Biochemist: How does a nanobody grip a surface where glutamates, which are costly to strip of water, lie beside exposed hydrophobic side chains? That is the problem at this site on nucleoside diphosphate kinase.

The target is: MEKTFLMVKPDGVQRNLIGEIVSRFEKKGFQLAGAKLMSIPTELAEQHYGEHKERPFFGELVEFITSGPVFAMVWQGENVISTARLMMGATNPKDALPGTIRGDFGVTVGKNIIHGSDSPESAVREIGLFFKETELVEYTKLVNEWIY

The starting nanobody, numbered sequentially along its chain, is: EVQLVESGGGVVQPGGSLRLSCAASGFILSYSHLHWVRQAPGKGPEWVSSISGSGKYKLYADSVKGRFTISRDNSKNTLYLQMNSLRPEDTALYYCARTAIFYVDDPHQTIIFEYSSQGTLVTVSS

Structure prediction before any mutation:
């Protein structure tokens, strides 16, 4: 079953949106496989954004994501990567539809609350960066018989 | 309301030095990610250097690495570019800029800069 990495960014944590966001993904029927509140070490942030190391905005990305705690998560379910990004809404909250996380709670593109993996390849990489194998939990979600 | 004003440009001989300044008003400089961009006559803009809000991350274009030093004095709301070992190809109008918009988690990771209206001219000729 497909897994994705989701992360409530420092602005979302400061705005007390962790519970709301977790509730939306649980109610959608996705299975939580891992979750933690963490401060991202600078080295990890530099690895996460490593493809942008030579871009003018690299320092800004690193300094933002390390400016406060984040809530990192792994969710699984059918088409979870694409579905989670739909639930997050457009990157710029001004363009995000009502009912999405960014449409309901976001105001500016620089403070857009949540990160989600954009592809299966990104999901595997980001899960591996942020979670040890021992921090992920395998279990049978009995409610699946009621979803399908 | 937000203004960036460059100064320190001028005419120098090859191998010379100049120090550019950028005075900021209408915002607190210490929270802004700042950049130097230059535009040579008849060419498009070229990114030169960037400095993070804390000053921890400094980046340079390959064409200026080792010769130019970016710095900031947050108590004076001022950005600097120390330019050493100047070459004729460094002749350009130099702008300071701040990050106006950036799209974190966008596939393209786009940043939109907010520039001053004028810039400061640097001419390197014998």
């Amino acid at each position: 079953m497909e897994k994705t990495f989701l992360m409530v960014k420092p602005d979302g944590v400061q705005r007390n949106l962790i519970g709301e966001i977790v509730s939306r993904f649980e109610k959608k029927g996705f299975q939580l496989a891992g979750a933690k509140l963490m401060s991202i070490p600078t080295e990890l942030a530099e690895q996460h954004y490593g493809e942008h190391k030579e871009r003018p905005f690299f320092g800004e990305l690193v300094e933002f994501i390390t400016s406060g705690p984040v809530f990192a998560m792994v969710w699984q379910g059918e088409n979870v990567i694409s579905t989670a990004r739909l639930m997050m809404g457009a990157t710029n909250p001004k363009d995000a539809l009502p009912g999405t996380i960014r449409g309901d709670f976001g105001v500016t593109v620089g403070k857009n609350i949540i990160h989600g993996s954009d592809s299966p390849e990104s999901a595997v990489r980001e899960i591996g960066l942020f979670f040890k194998e021992t921090e992920l939990v395998e279990y049978t979600k009995l409610v699946n018989e009621w979803i399908y | 309301e937000v203004q960036l004003v460059e100064s320190g440009g001028g005419v120098v001989q090859p191998g010379g030095s100049l120090r550019l300044s950028c005075a900021a008003s209408g915002f607190i400089l210490s929270y802004s990610h700042l950049h130097w961009v230059r535009q040579a006559p008849g060419k498009g803009p070229e990114w030169v250097s960037s400095i993070s809000g804390s000053g921890k991350y400094k980046l340079y274009a390959d064409s200026v690495k080792g010769r130019f030093t970016i710095s900031r004095d947050n108590s004076k709301n001022t950005l600097y570019l120390q330019m050493n070992s100047l070459r004729p190809e460094d002749t350009a109008l130099y702008y300071c800029a701040r990050t106006a918009i950036f799209y974190v988690d966008d596939p393209h990771q786009t940043i939109i800069f907010e520039y001053s209206s004028q810039g400061t001219l640097v001419t390197v000729s014998s």

Structural biologist: Every structure and outcome here is computed, and none has been tested experimentally. We compare each mutant with the template, the best design so far.

Biochemist: If S50K, Y57N and I111L were the only differences from the start, would binding remain the same?

Structural biologist: No, it is predicted to decrease. In the template, S50 rests on target P56 and I111 on target F57, while Y57 hydrogen-bonds to target E46 and covers G59, V62 and E63. The mutant cannot be placed reliably, leaving the cause unclear.

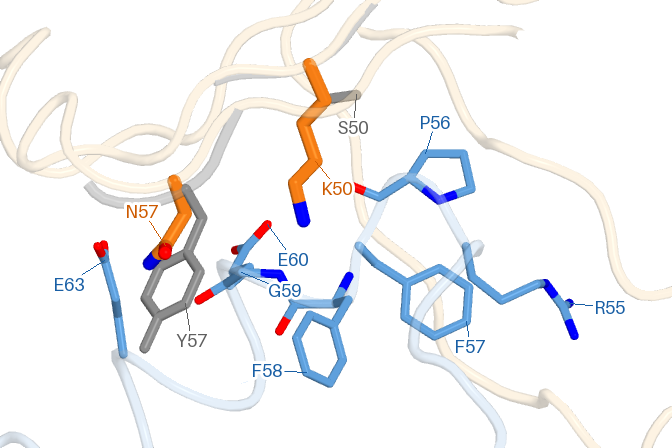
Y57N and S50K are overlaid on the earlier pose near target P56 and E63, with old side chains gray, new ones orange and target residues blue. Dashes in these pictures mark polar contacts in a single prediction; the text counts only contacts that most of the models share.

Biochemist: Do G53Y, Y103D and I111L leave the target bound more firmly?

Structural biologist: No, about as firmly in the prediction, so the template stays. Y53 keeps the backbone hydrogen bond to target E63 and adds packing there. L111 reaches target P56 as well as F57, while D103 retains target T91 but loses V109. Gains and losses may cancel.

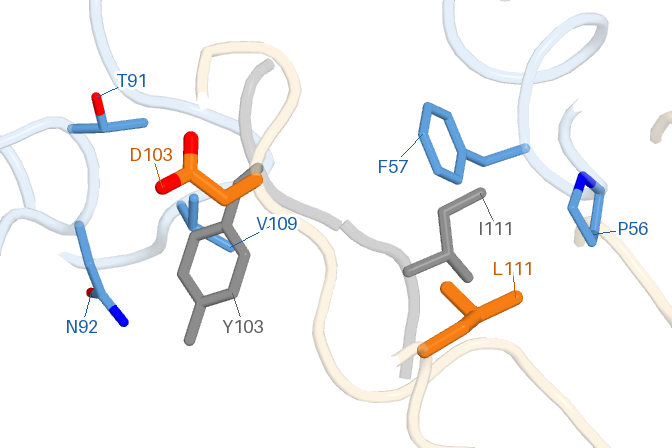
Y103D and I111L are shown with target P56, F57, T91 and V109.

Biochemist: Might the H33G, D106G mutant bind more poorly?

Structural biologist: No, it is predicted to bind better, and becomes the template. Where H33 packs against target E60, G33 hydrogen-bonds to it through the backbone. Position 106 makes little contact either way, but binder V104 gains target H52 and F57. Removing side chains may let the loops settle closer, though neither substitution is isolated.

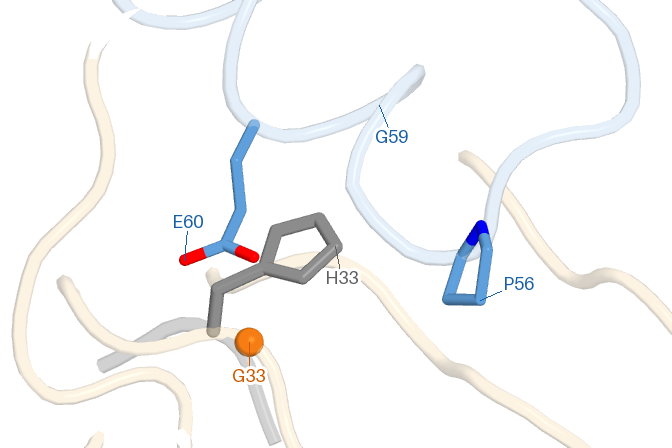
H33G is shown with target P56, G59 and E60.

Biochemist: Is the combination Y57S, G106Y and Q109Y affinity-enhancing, reducing or neutral?

Structural biologist: Strongly affinity-reducing, by prediction. Serine lacks the ring that Y57 spreads over target F58, G59, V62 and E63, and tyrosine adds bulk where G106 grazes target H52 and D118. Q109 only brushes target R55 and F57. Without a dependable mutant pose, these are only clues.

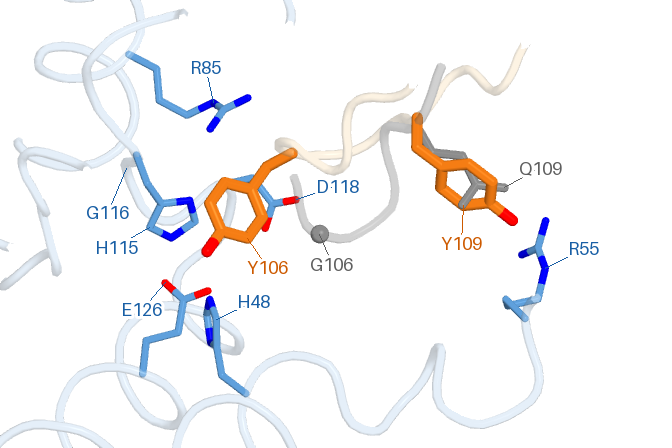
G106Y and Q109Y are overlaid on the earlier pose near target R55 and D118.

Biochemist: How does the S32G, S50G, Y103R mutant fare against the template?

Structural biologist: It is predicted to fare worse. Neither glycine holds a steady contact, so S50's packing on target P56 disappears. R103 keeps target T91 and V109, but loses the tyrosine's contact with target N112 and hydrogen bond to target R102, whose charge may disfavor another arginine.

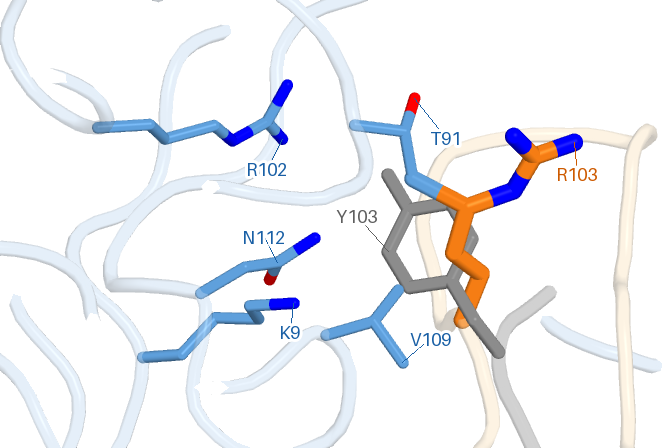
Y103R is shown with target T91, R102, V109 and N112.

Biochemist: Rate H35L with P107N as positive, negative or null for affinity.

Structural biologist: Negative, the prediction suggests. L35 loses the histidine's faint contact with target P56 and E60, and N107 only skims target D118, where proline packs. Binder T99 and F102 also stop packing against target E60, so the effect may spread to other residues.

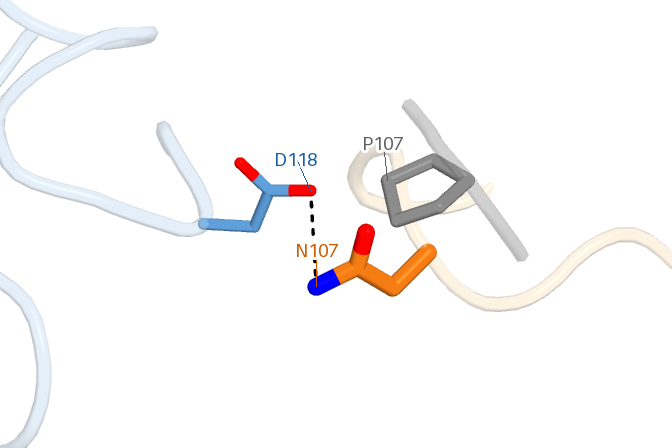
P107N is shown with target D118.

Biochemist: With only S54H, Y57M and V104Y changed, would binding stay the same?

Structural biologist: No, it is expected to decrease. H54 keeps the backbone hydrogen bond to target E63 but loses the serine's side-chain bond. M57 retains only target G59 and V62, with no hydroxyl for target E46. These losses may outweigh Y104's new hydrogen bond to target H52.

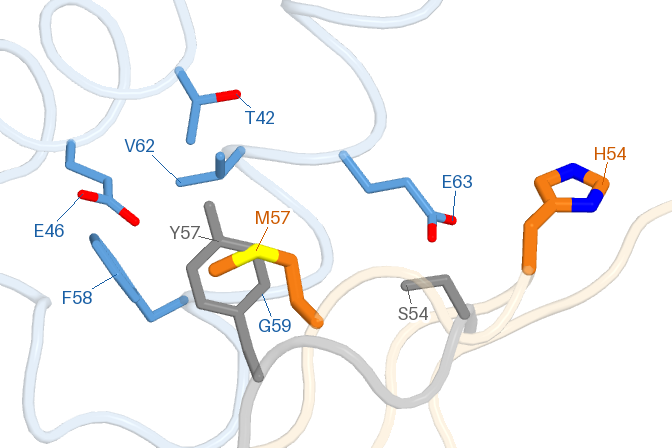
Y57M and S54H are shown with target E46, G59, V62 and E63.

Biochemist: I'm curious whether G33Y, Y57N and I101V give a firmer hold.

Structural biologist: No, the predicted hold is far less firm, and no reliable pose emerges. Tyrosine may crowd G33's backbone approach to target E60, and asparagine probably cannot replace Y57's broad packing. I101 only grazes target V109 to begin with.

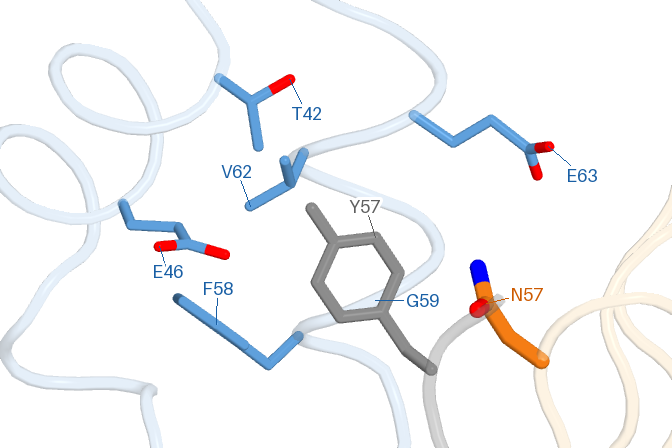
Y57N is shown with target E46, F58, V62 and E63.

Biochemist: Should we expect poorer binding from L59V, T99Y and Q109Y?

Structural biologist: No, better binding is predicted, and this becomes the template. Position 59 trades target E54 and R55 for P56. Y99 exchanges threonine's hydrogen bond to target E60 for bonding to the target backbone at P56 and F57. Y109 turns glancing contacts into packing on target R55 and F57, and hydrogen-bonds to R55. Binder K65 also gains a salt bridge with target E54. The credit cannot be divided.

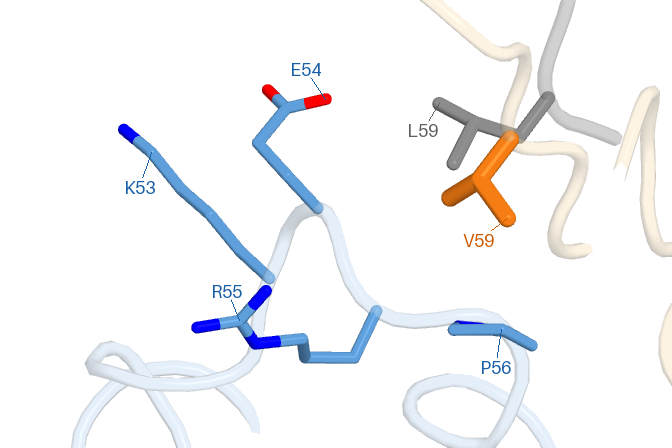
L59V is shown with target E54, R55 and P56.

Biochemist: Briefly, how does Y99T with P107K fare?

Structural biologist: About equally in the prediction, so the template stands. T99 gives up the target backbone and regains its hydrogen bond to target E60, apparently a fair exchange. K107, like proline, hardly engages the target.

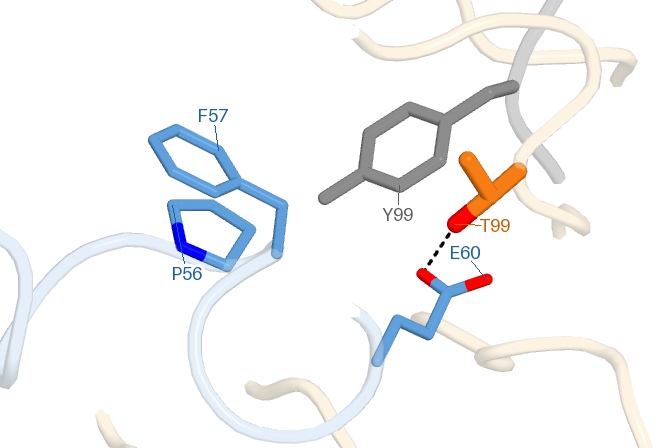
Y99T is shown with target P56, F57 and E60.

Biochemist: Are Y31S, Y99T and Y109G together positive, negative or null for affinity?

Structural biologist: Positive, by prediction, and all are carried forward. S31 brushes target E60, where Y31 has no steady contact, and T99 again hydrogen-bonds to that glutamate. G109 bonds to target R55 through its backbone, suggesting the ring is dispensable. Binder I101 and D105 gain packing on target V109 and T91, respectively.

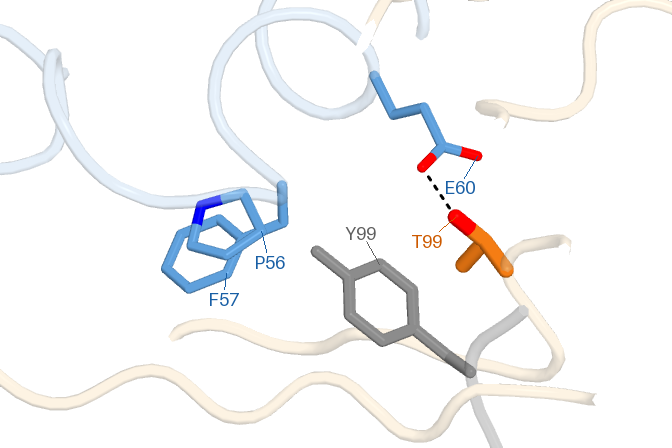
Y99T is shown beside target P56, F57 and E60.

Biochemist: If L34M, G53K and I111L were the only differences, would binding be unchanged?

Structural biologist: No, it is predicted to fall sharply. Position 34 still makes no steady contact, K53 keeps the backbone bond to target E63, and L111 keeps target P56 and F57. Binder G109 loses its bond to target R55, but the contacts hardly explain so large a drop.

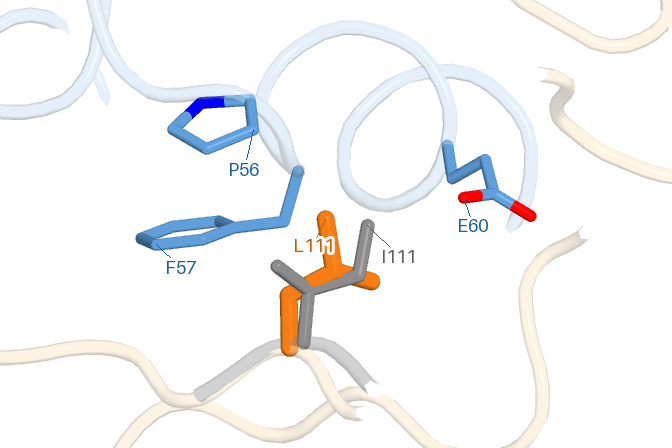
I111L is shown with target P56, F57 and E60.

Biochemist: Do Y57W and I111R hold the target more firmly?

Structural biologist: No, far less firmly, as modelled, with no trustworthy pose. Tryptophan is larger and lacks the hydroxyl that Y57 offers target E46, while arginine brings charge where I111 meets nonpolar target P56 and F57. Either could be responsible.

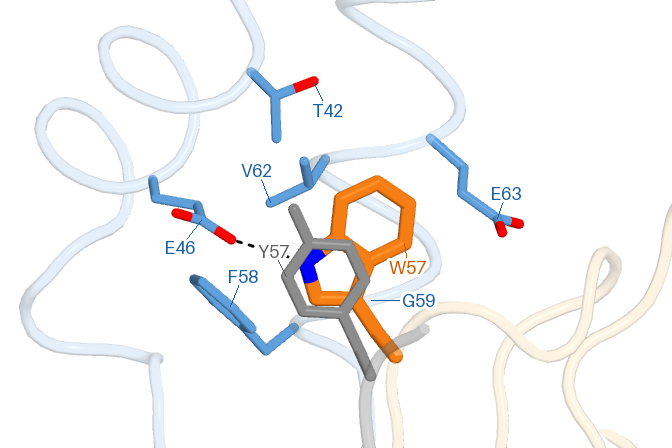
Y57W is shown with target E46, F58, V62 and E63.

Biochemist: Might S31H, V59D and F102T weaken binding?

Structural biologist: Yes, much poorer binding is expected. The pose shifts, and T102 meets target F64 instead of the phenylalanine's partners, F57, E60 and L61. D59 loses valine's packing on target E54, perhaps through charge repulsion, and H31 loses serine's light touch on target E60.

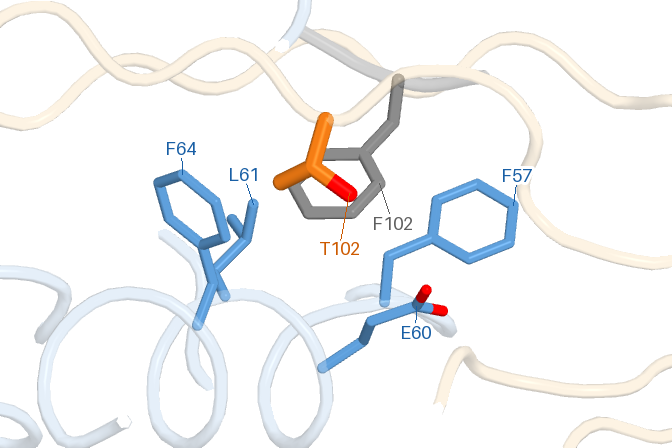
F102T is shown with target F57, E60, L61 and F64.

Biochemist: How would you categorise S32I, H35Y and Y57L for affinity?

Structural biologist: Strongly affinity-reducing in the prediction, with the pose unresolved. Larger residues may crowd target E60, which S32 and H35 only skim, and leucine cannot supply Y57's hydrogen bond to target E46.

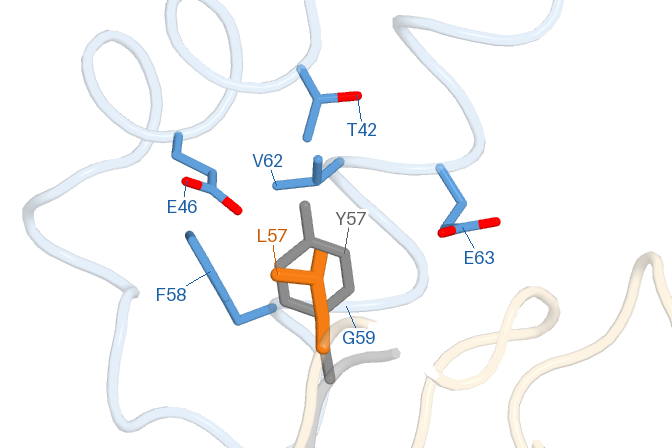
Y57L is shown with target E46, G59, V62 and E63.

Biochemist: Which design comes out best overall?

Structural biologist: The template carrying Y31S, H33G, L59V, D106G and Q109G relative to the start, with T99 restored. It is predicted to bind far better than the start, and its interface is modelled with confidence.

Its sequence is: EVQLVESGGGVVQPGGSLRLSCAASGFILSSSGLHWVRQAPGKGPEWVSSISGSGKYKVYADSVKGRFTISRDNSKNTLYLQMNSLRPEDTALYYCARTAIFYVDGPHGTIIFEYSSQGTLVTVSS

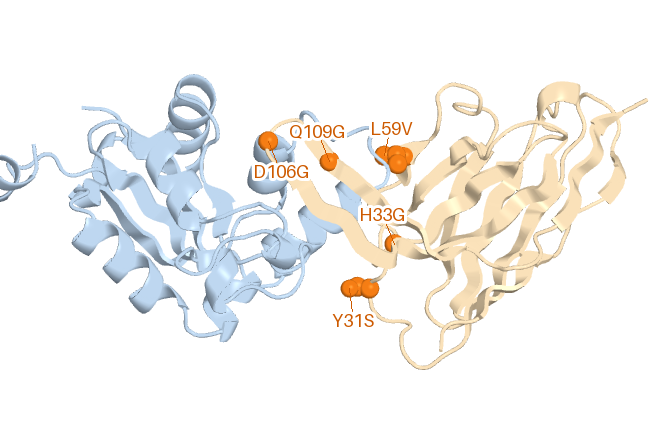
The whole final complex shows the target in pale blue, the binder in pale orange and side chains differing from the start as orange spheres.

Biochemist: So what does this target want from a binder?

Structural biologist: The predictions favor neutral hydrogen-bond donors for the target's helical glutamates: binder Y57 for E46, T99 and the G33 backbone for E60, and S52, S54 and the nearby backbone for E63. They favor hydrophobic F102, V104 and I111 around target F57, with binder W47 and S50 against target P56. Binder K65 and D105 add salt bridges to target E54 and R85, while glycines at 106 and 109 offer backbone bonds to target H52 and R55.

Because substitutions come in groups, rules for single positions remain inferences. Still, every mutant replacing binder Y57 is predicted to be worse. The predictions also caution against bulk at binder positions 33 and 35, an acid at 59 and a small polar residue at 102. They favor keeping tyrosine at 57 and small residues where the backbone itself can bond to the target.